# Reshaping a nanobody against Bacillus anthracis pXO2-32

The starting design is a nanobody that rests mainly on its third binding loop, CDR3, against pXO2-32, an uncharacterized protein from Bacillus anthracis. All structures and binding effects here are computed predictions, not experimental findings.

Target sequence: CGGSSVPYKKDDTYKDSKDNFITITAENEWRVKGSQNSEANYKVESTEYKGDSHSVVAISVKEKINGSDPLLVVNDYHYYILSPRENGFSLTPIGTSHPNSAQWKEFQEGFKGANDKEEFLKKEVANVNKQNIFKKTN

Starting nanobody: AVQLQASGGGFVQPGGSLRLSCAASGFTFSNYIMGWFRQAPGKEREFVSAIPWSRGSTYYADSVKGRFTISRDNSKNTVYLQMNSLRAEDTATYYCAAEYFGLFSSLSSSDYDYWGQGTQVTVSS

Predicted starting complex, target first:
Amino acid sequence: CGGSSVPYKKDDTYKDSKDNFITITAENEWRVKGSQNSEANYKVESTEYKGDSHSVVAISVKEKINGSDPLLVVNDYHYYILSPRENGFSLTPIGTSHPNSAQWKEFQEGFKGANDKEEFLKKEVANVNKQNIFKKTN
Amino acid sequence: AVQLQASGGGFVQPGGSLRLSCAASGFTFSNYIMGWFRQAPGKEREFVSAIPWSRGSTYYADSVKGRFTISRDNSKNTVYLQMNSLRAEDTATYYCAAEYFGLFSSLSSSDYDYWGQGTQVTVSS
Repeated sequence: CGGSSVPYKKDDTYKDSKDNFITITAENEWRVKGSQNSEANYKVESTEYKGDSHSVVAISVKEKINGSDPLLVVNDYHYYILSPRENGFSLTPIGTSHPNSAQWKEFQEGFKGANDKEEFLKKEVANVNKQNIFKKTN
Repeated sequence: AVQLQASGGGFVQPGGSLRLSCAASGFTFSNYIMGWFRQAPGKEREFVSAIPWSRGSTYYADSVKGRFTISRDNSKNTVYLQMNSLRAEDTATYYCAAEYFGLFSSLSSSDYDYWGQGTQVTVSS
């Protein structure tokens, strides 16, 4: 079951409640516009950590376009569970961006040991205090 | 419950130094952007400094660059603001804040999810 839930129709645009915008610019690339005119291109890469509808993606900055974004740091990778939502998706952070992160390693071991990968991912999403939901705007 | 407890404020003469601390609990500290904001009486809350999850990524308002240094200790769930060369215009209540989702940077107070109660800094001769 290799289905993907990653939204990748070119030019589709999504917005969260904080006015962060994601525009799909290529199969694995997002144009991201945040508050105060911060803007950058991000790479969004699939990982082996997938369930039926939930999947882990690795997100990194490809290039800065505009603004003074303190999170536009080259060589940082952020891992998120990409979850389907009505008319959109949500991103749930898993841990720190560094490959040696204890949180990321613990996630990897838990995922590999889980009998039901999709339920493991759903539980991880339910475990956060807050979810960031992006809804299609166009 | 999420708590952010800021401390370290006080009275200091111009040119002096203070170190603020903000102890956090109730969330996975290492996954949050930590920021400092300040508000003087009769003024809007303004951005001072932010430090994301990773090392080496720090941001400062132009008015404090070169004088203030933000740092964090994830093992103690604490963020710090070292304030040097203090001026009368630095007088304000300083608030620490946390932003849950750090994919997108933010300098706006409206984007931060959790706030501390603040600590008063007064710079006067």

The binder's Phe101, Leu103 and Phe104 lie against strands rich in aromatic and aliphatic residues, including target Tyr42, Tyr80 and Phe134. Binder Glu99 and Asp113 form salt bridges with target Lys18, while side chains from all three binding loops gather around target Pro70 and Leu71. This design is the first lead, and each new one is built from and compared with the current lead.

## S57Y and L107Y

Binder Ser57 grazes target Val73, and Leu107 rests on target Pro70. The predicted summary for this pair: a setback. No reliable pose emerges, so contacts cannot explain the loss, and neither tyrosine is kept.

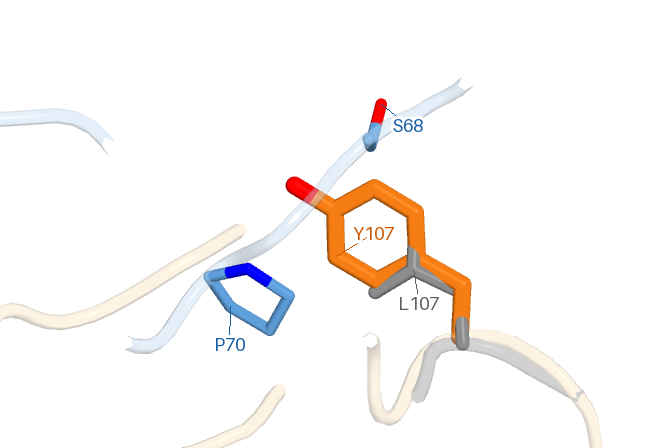
L107Y near target Ser68 and Pro70, with the old binder overlaid on the new pose, the old side chain gray, the new one orange and target residues blue. Throughout, dashed lines are the polar contacts of just the one model drawn; a bond that most other predictions lack is treated as absent in the text.

## S106H and L107H

Binder Ser106 brushes target Ser35, next to Leu107 on target Pro70. When it comes to these histidines, modelled binding gets worse. The pose is uncertain, leaving the cause open, and the lead stands.

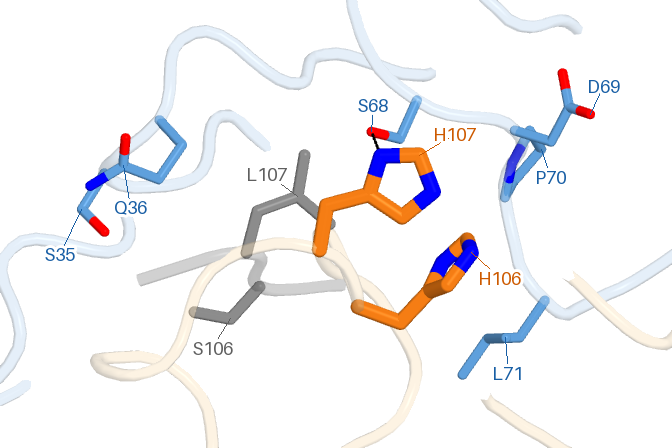
S106H and L107H with target Ser35, Gln36, Pro70 and Leu71.

## W53V and D111Q

In CDR2, Trp53 leans on target His78. In CDR3, Asp111 hydrogen-bonds to target Ser35 and, through its backbone, target Lys18. The pair is expected to leave binding as is.

Gln111 adds a hydrogen bond to target Asn20, while Val53 only skims the surface in a shifted pose. Gains and losses may cancel, and neither mutation is kept.

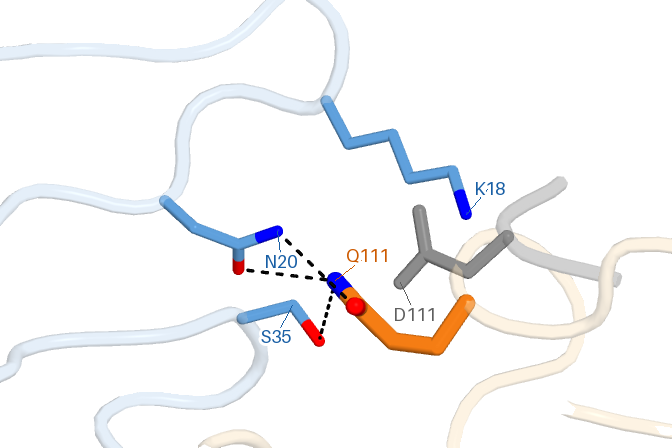
D111Q with target Lys18, Asn20 and Ser35.

## F101Y and D111Q

Binder Phe101 nestles among target Tyr80, Leu91, Asn132 and Phe134, while Asp111 bonds to target Lys18 and Ser35. The computed verdict on this variant: inconsequential.

The pose shifts, with Tyr101 hydrogen-bonding to target Lys18 and Asn132, and Gln111 to target Asn20. These polar contacts may merely offset lost hydrophobic packing. The lead is unchanged.

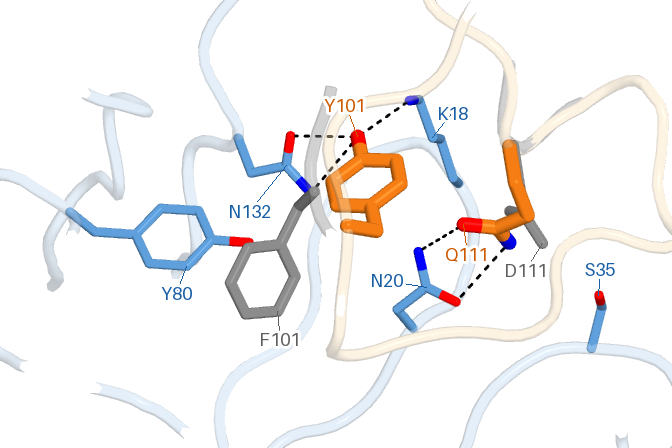
F101Y and D111Q near target Lys18, Asn20, Tyr80 and Asn132, with the old binder overlaid on the new pose.

## F101V and G102E

This design shrinks Phe101 in that same patch and puts a charge at Gly102, which lightly touches target Leu71 and Tyr80. In summary, the prediction is a neutral change.

Val101 meets target Pro93, and Glu102 forms salt bridges with target Lys18 and Lys130. However, it also nears the negative target Asp16, and the shifted Leu103 loses target Tyr42, plausibly erasing any gain. Both mutations are dropped.

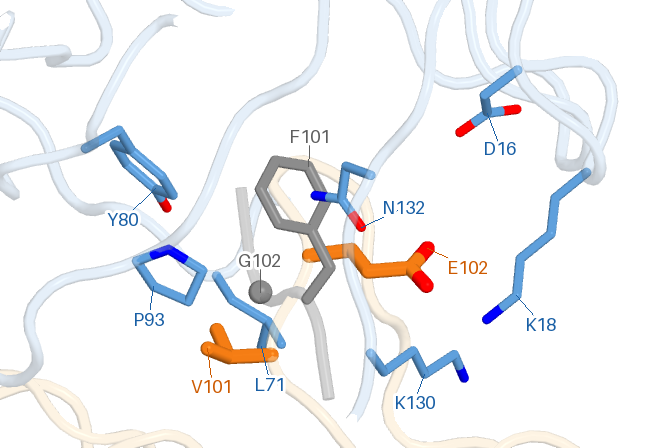
F101V and G102E with target Asp16, Lys18, Pro93 and Lys130.

## I33V and S108P

Ile33 in CDR1 sits against target Leu71, and Ser108 in CDR3 just reaches target Gln36. With this pair, predicted binding gets worse, so the lead stays.

There is no dependable pose to inspect. Valine offers less packing surface and proline restricts the backbone, but neither can be singled out.

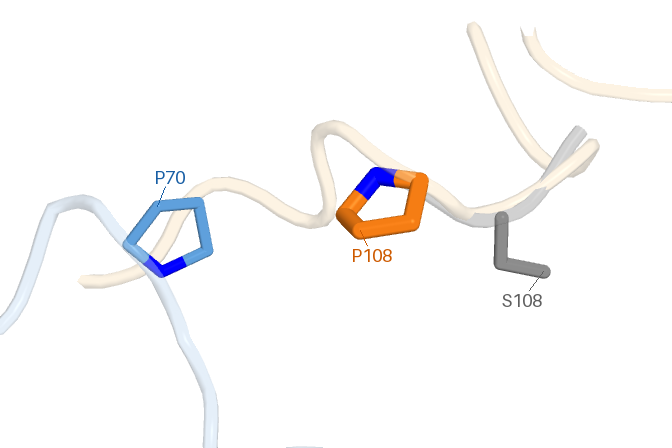
S108P near target Pro70, with the old binder overlaid on the new pose.

## E99Q and Y100F

Binder Glu99 pairs with target Lys18. Binder Tyr100 lies against target Pro93, Val128 and Lys130, hydrogen-bonding to that lysine's backbone. These mutations are expected to make little difference to binding.

Gln99 has no stable partner, and Phe100 retains only target Pro93. New contacts in the shifted pose, such as binder Trp53 against target His98, may compensate. Neither mutation is carried forward.

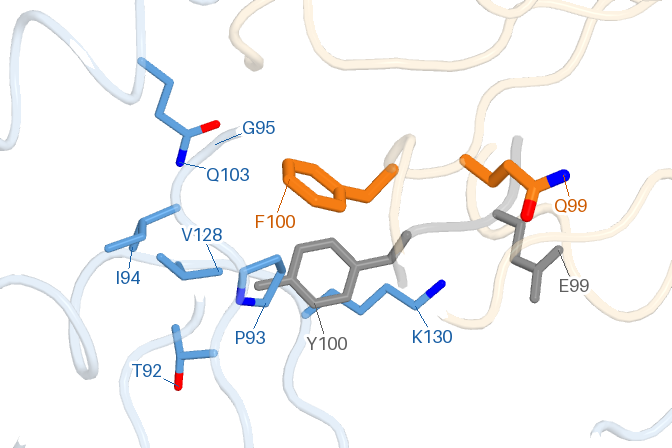
E99Q and Y100F with target Pro93, Val128 and Lys130.

## Y100F and S108A

Tyr100, beside target Pro93 and Lys130, again loses its hydroxyl, as does Ser108 near target Gln36. The modelled verdict: no real effect.

Phe100 spreads onto target Gln131 and Asn132, and Ala108 settles against target Gln36. As the pose moves, though, binder Phe101 loses target Asn132 and Phe134, suggesting that packing is only redistributed. The lead holds.

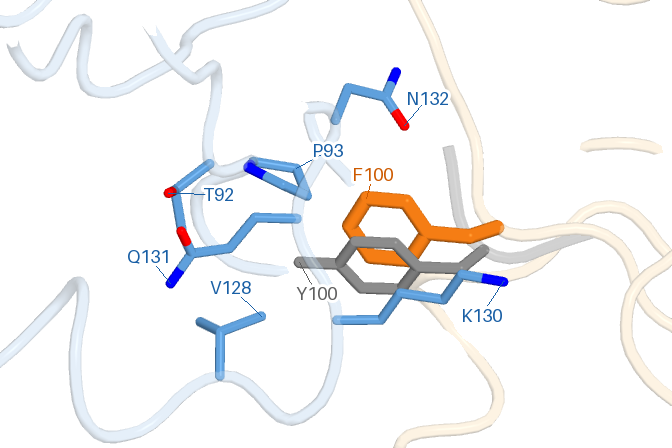
Y100F with target Pro93, Lys130, Gln131 and Asn132.

## L107Y and D111S

Binder Leu107 covers target Pro70, and Asp111 bonds to target Lys18 and Ser35. The predicted summary for these two: a neutral change, and neither is kept.

Tyr107 touches target Ser68 as well as Pro70, while Ser111 keeps only the backbone bond to target Lys18. Tyrosine can apparently fit at 107, so its earlier setback may depend on the accompanying mutation.

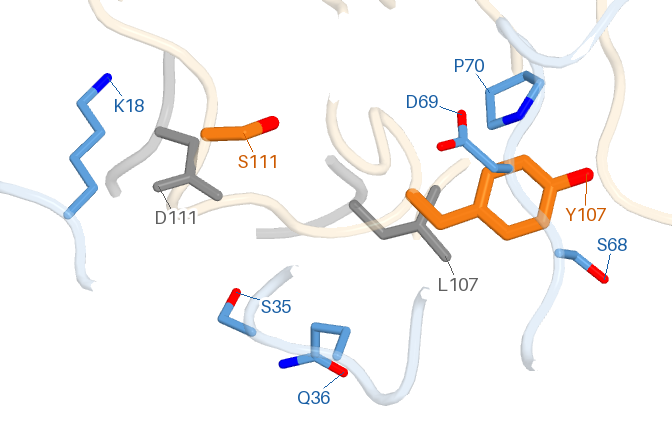
L107Y and D111S with target Lys18, Ser35, Ser68 and Pro70.

## F101Y and D111R

Phe101, in the patch around target Tyr80 and Phe134, gains a hydroxyl, while Asp111, by target Lys18 and Ser35, reverses charge. When it comes to this pair, predicted binding gets better, and the design becomes the current lead.

In a shifted pose, Tyr101 hydrogen-bonds to target Asp76 and leans on target His78, while Arg111 bonds to target Asn20. F101Y was neutral alongside D111Q, so arginine seems to matter here, perhaps by favoring a pose that gives the hydroxyl an acidic partner.

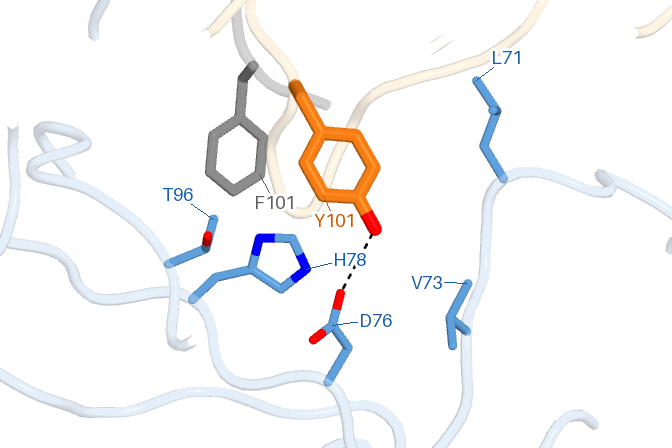
F101Y near target Asp76, His78 and Thr96, with the old binder overlaid on the new pose.

## L103I and S108A

Binder Leu103 sits among target Tyr42, Ile59, His78 and Tyr80, and Ser108 grazes target Gln36. The pair is expected to improve binding slightly, and both mutations join the lead.

Ile103 keeps the same neighbors and the backbone bond to target Tyr80, while Ala108 makes fuller contact with target Gln36. A snugger fit at either position could explain the small gain.

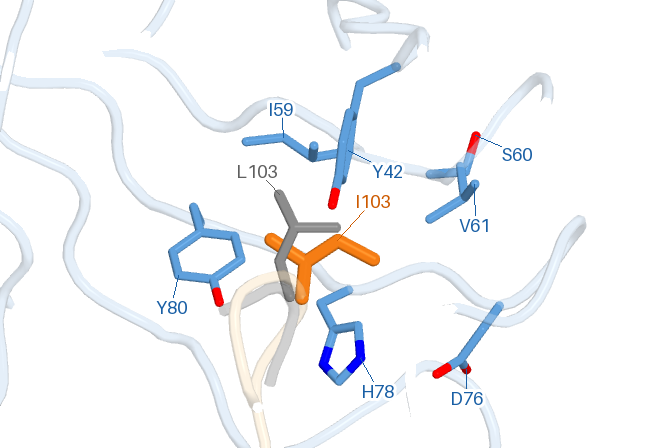
L103I with target Tyr42, Ile59, His78 and Tyr80.

## Y59M and D113W

Tyr59 in CDR2 covers target Pro70 and Leu71, and Asp113 in CDR3 forms a salt bridge with target Lys130. The computed verdict on this design: inconsequential.

Met59 makes no lasting contact. Trp113 lies against target Pro93 and Lys130 and bonds to the lysine through its own backbone, which may balance the losses. The current lead stays.

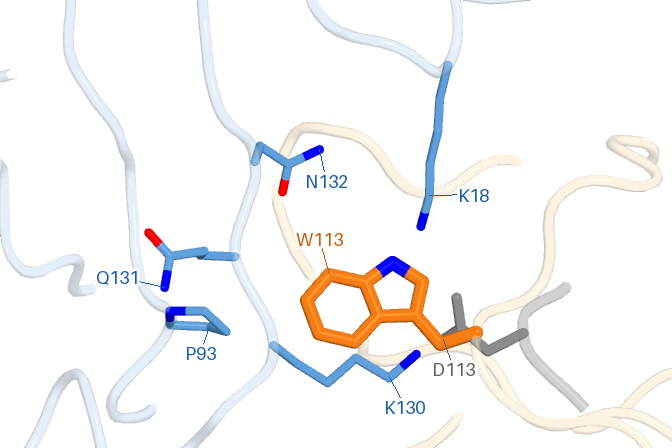
D113W with target Lys18, Pro93 and Lys130.

## G102N and R111Q

Binder Gly102 skims target His78 and Tyr80, while Arg111 touches target Lys18 and Ser35 and bonds to target Asn20. In summary, a neutral change is predicted, and neither is kept.

Asn102 hydrogen-bonds to target Asn132, and Gln111 to target Asn20 and Ser35, but binder Ile103 loses target His78. In this setting, a positive charge at 111 appears dispensable.

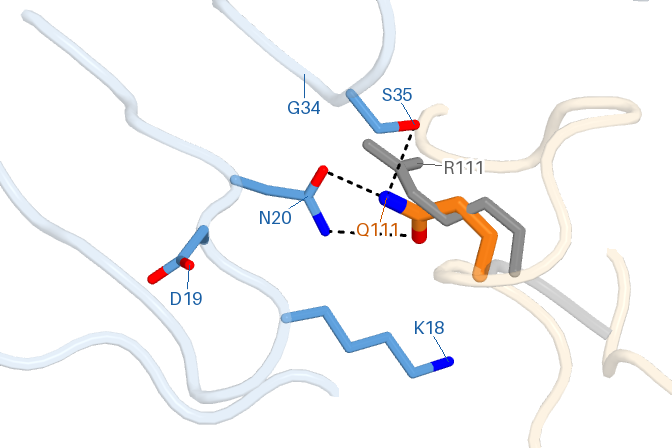
R111Q with target Lys18, Asn20 and Ser35.

## P52V and E99Q

In the current lead, Pro52 in CDR2 only brushes target Leu71, and Glu99 no longer has a stable target partner. With these mutations, modelled binding gets better, and both are kept.

Val52 and Gln99 add no contacts, so their own interactions do not explain the gain. Nearby, binder Arg55 gains a salt bridge with target Asp76 and rests against target His98, suggesting an indirect effect on loop shape that cannot be assigned to either mutation.

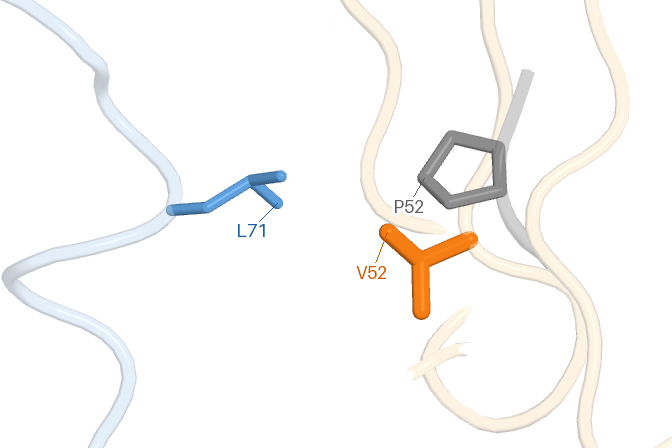
P52V with target Leu71.

## The resulting design

The best design carries P52V, E99Q, F101Y, L103I, S108A and D111R. It is predicted to bind far better than the start, with moderate confidence in the modelled interface.

Final nanobody: AVQLQASGGGFVQPGGSLRLSCAASGFTFSNYIMGWFRQAPGKEREFVSAIVWSRGSTYYADSVKGRFTISRDNSKNTVYLQMNSLRAEDTATYYCAAQYYGIFSSLASSRYDYWGQGTQVTVSS

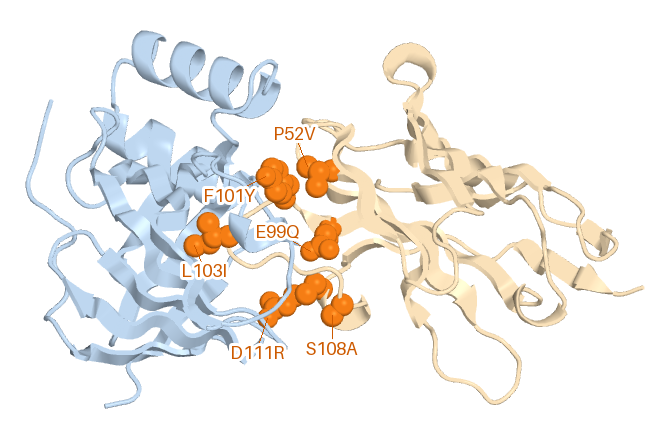
The final complex, with the target pale blue, the binder pale orange and the mutated side chains as orange spheres.

## What this target wants

The predictions favor a hydrophobic center in CDR3: a branched aliphatic side chain at binder position 103 against target Tyr42, Ile59 and Tyr80, and Phe104, never varied here, against target Val32, Leu91 and Phe134. Binder Ile33, Tyr59 and Leu107 supply nonpolar cover for the target's Pro70–Leu71 loop, and an aromatic ring at 100 rests on target Pro93.

Around that center, they favor matched polar groups. Binder Tyr101 and Arg55 engage target Asp76, a long hydrogen-bonding side chain at 111 reaches target Asn20 and Ser35, and Asp113 pairs with target Lys18 and Lys130, although tryptophan appears tolerated there.

The combinations to avoid, all predicted to weaken binding, are S57Y with L107Y, S106H with L107H, and I33V with S108P. Each puts a ring into binder positions 106–108, which calls for caution there, though Tyr107 is tolerated alongside D111S.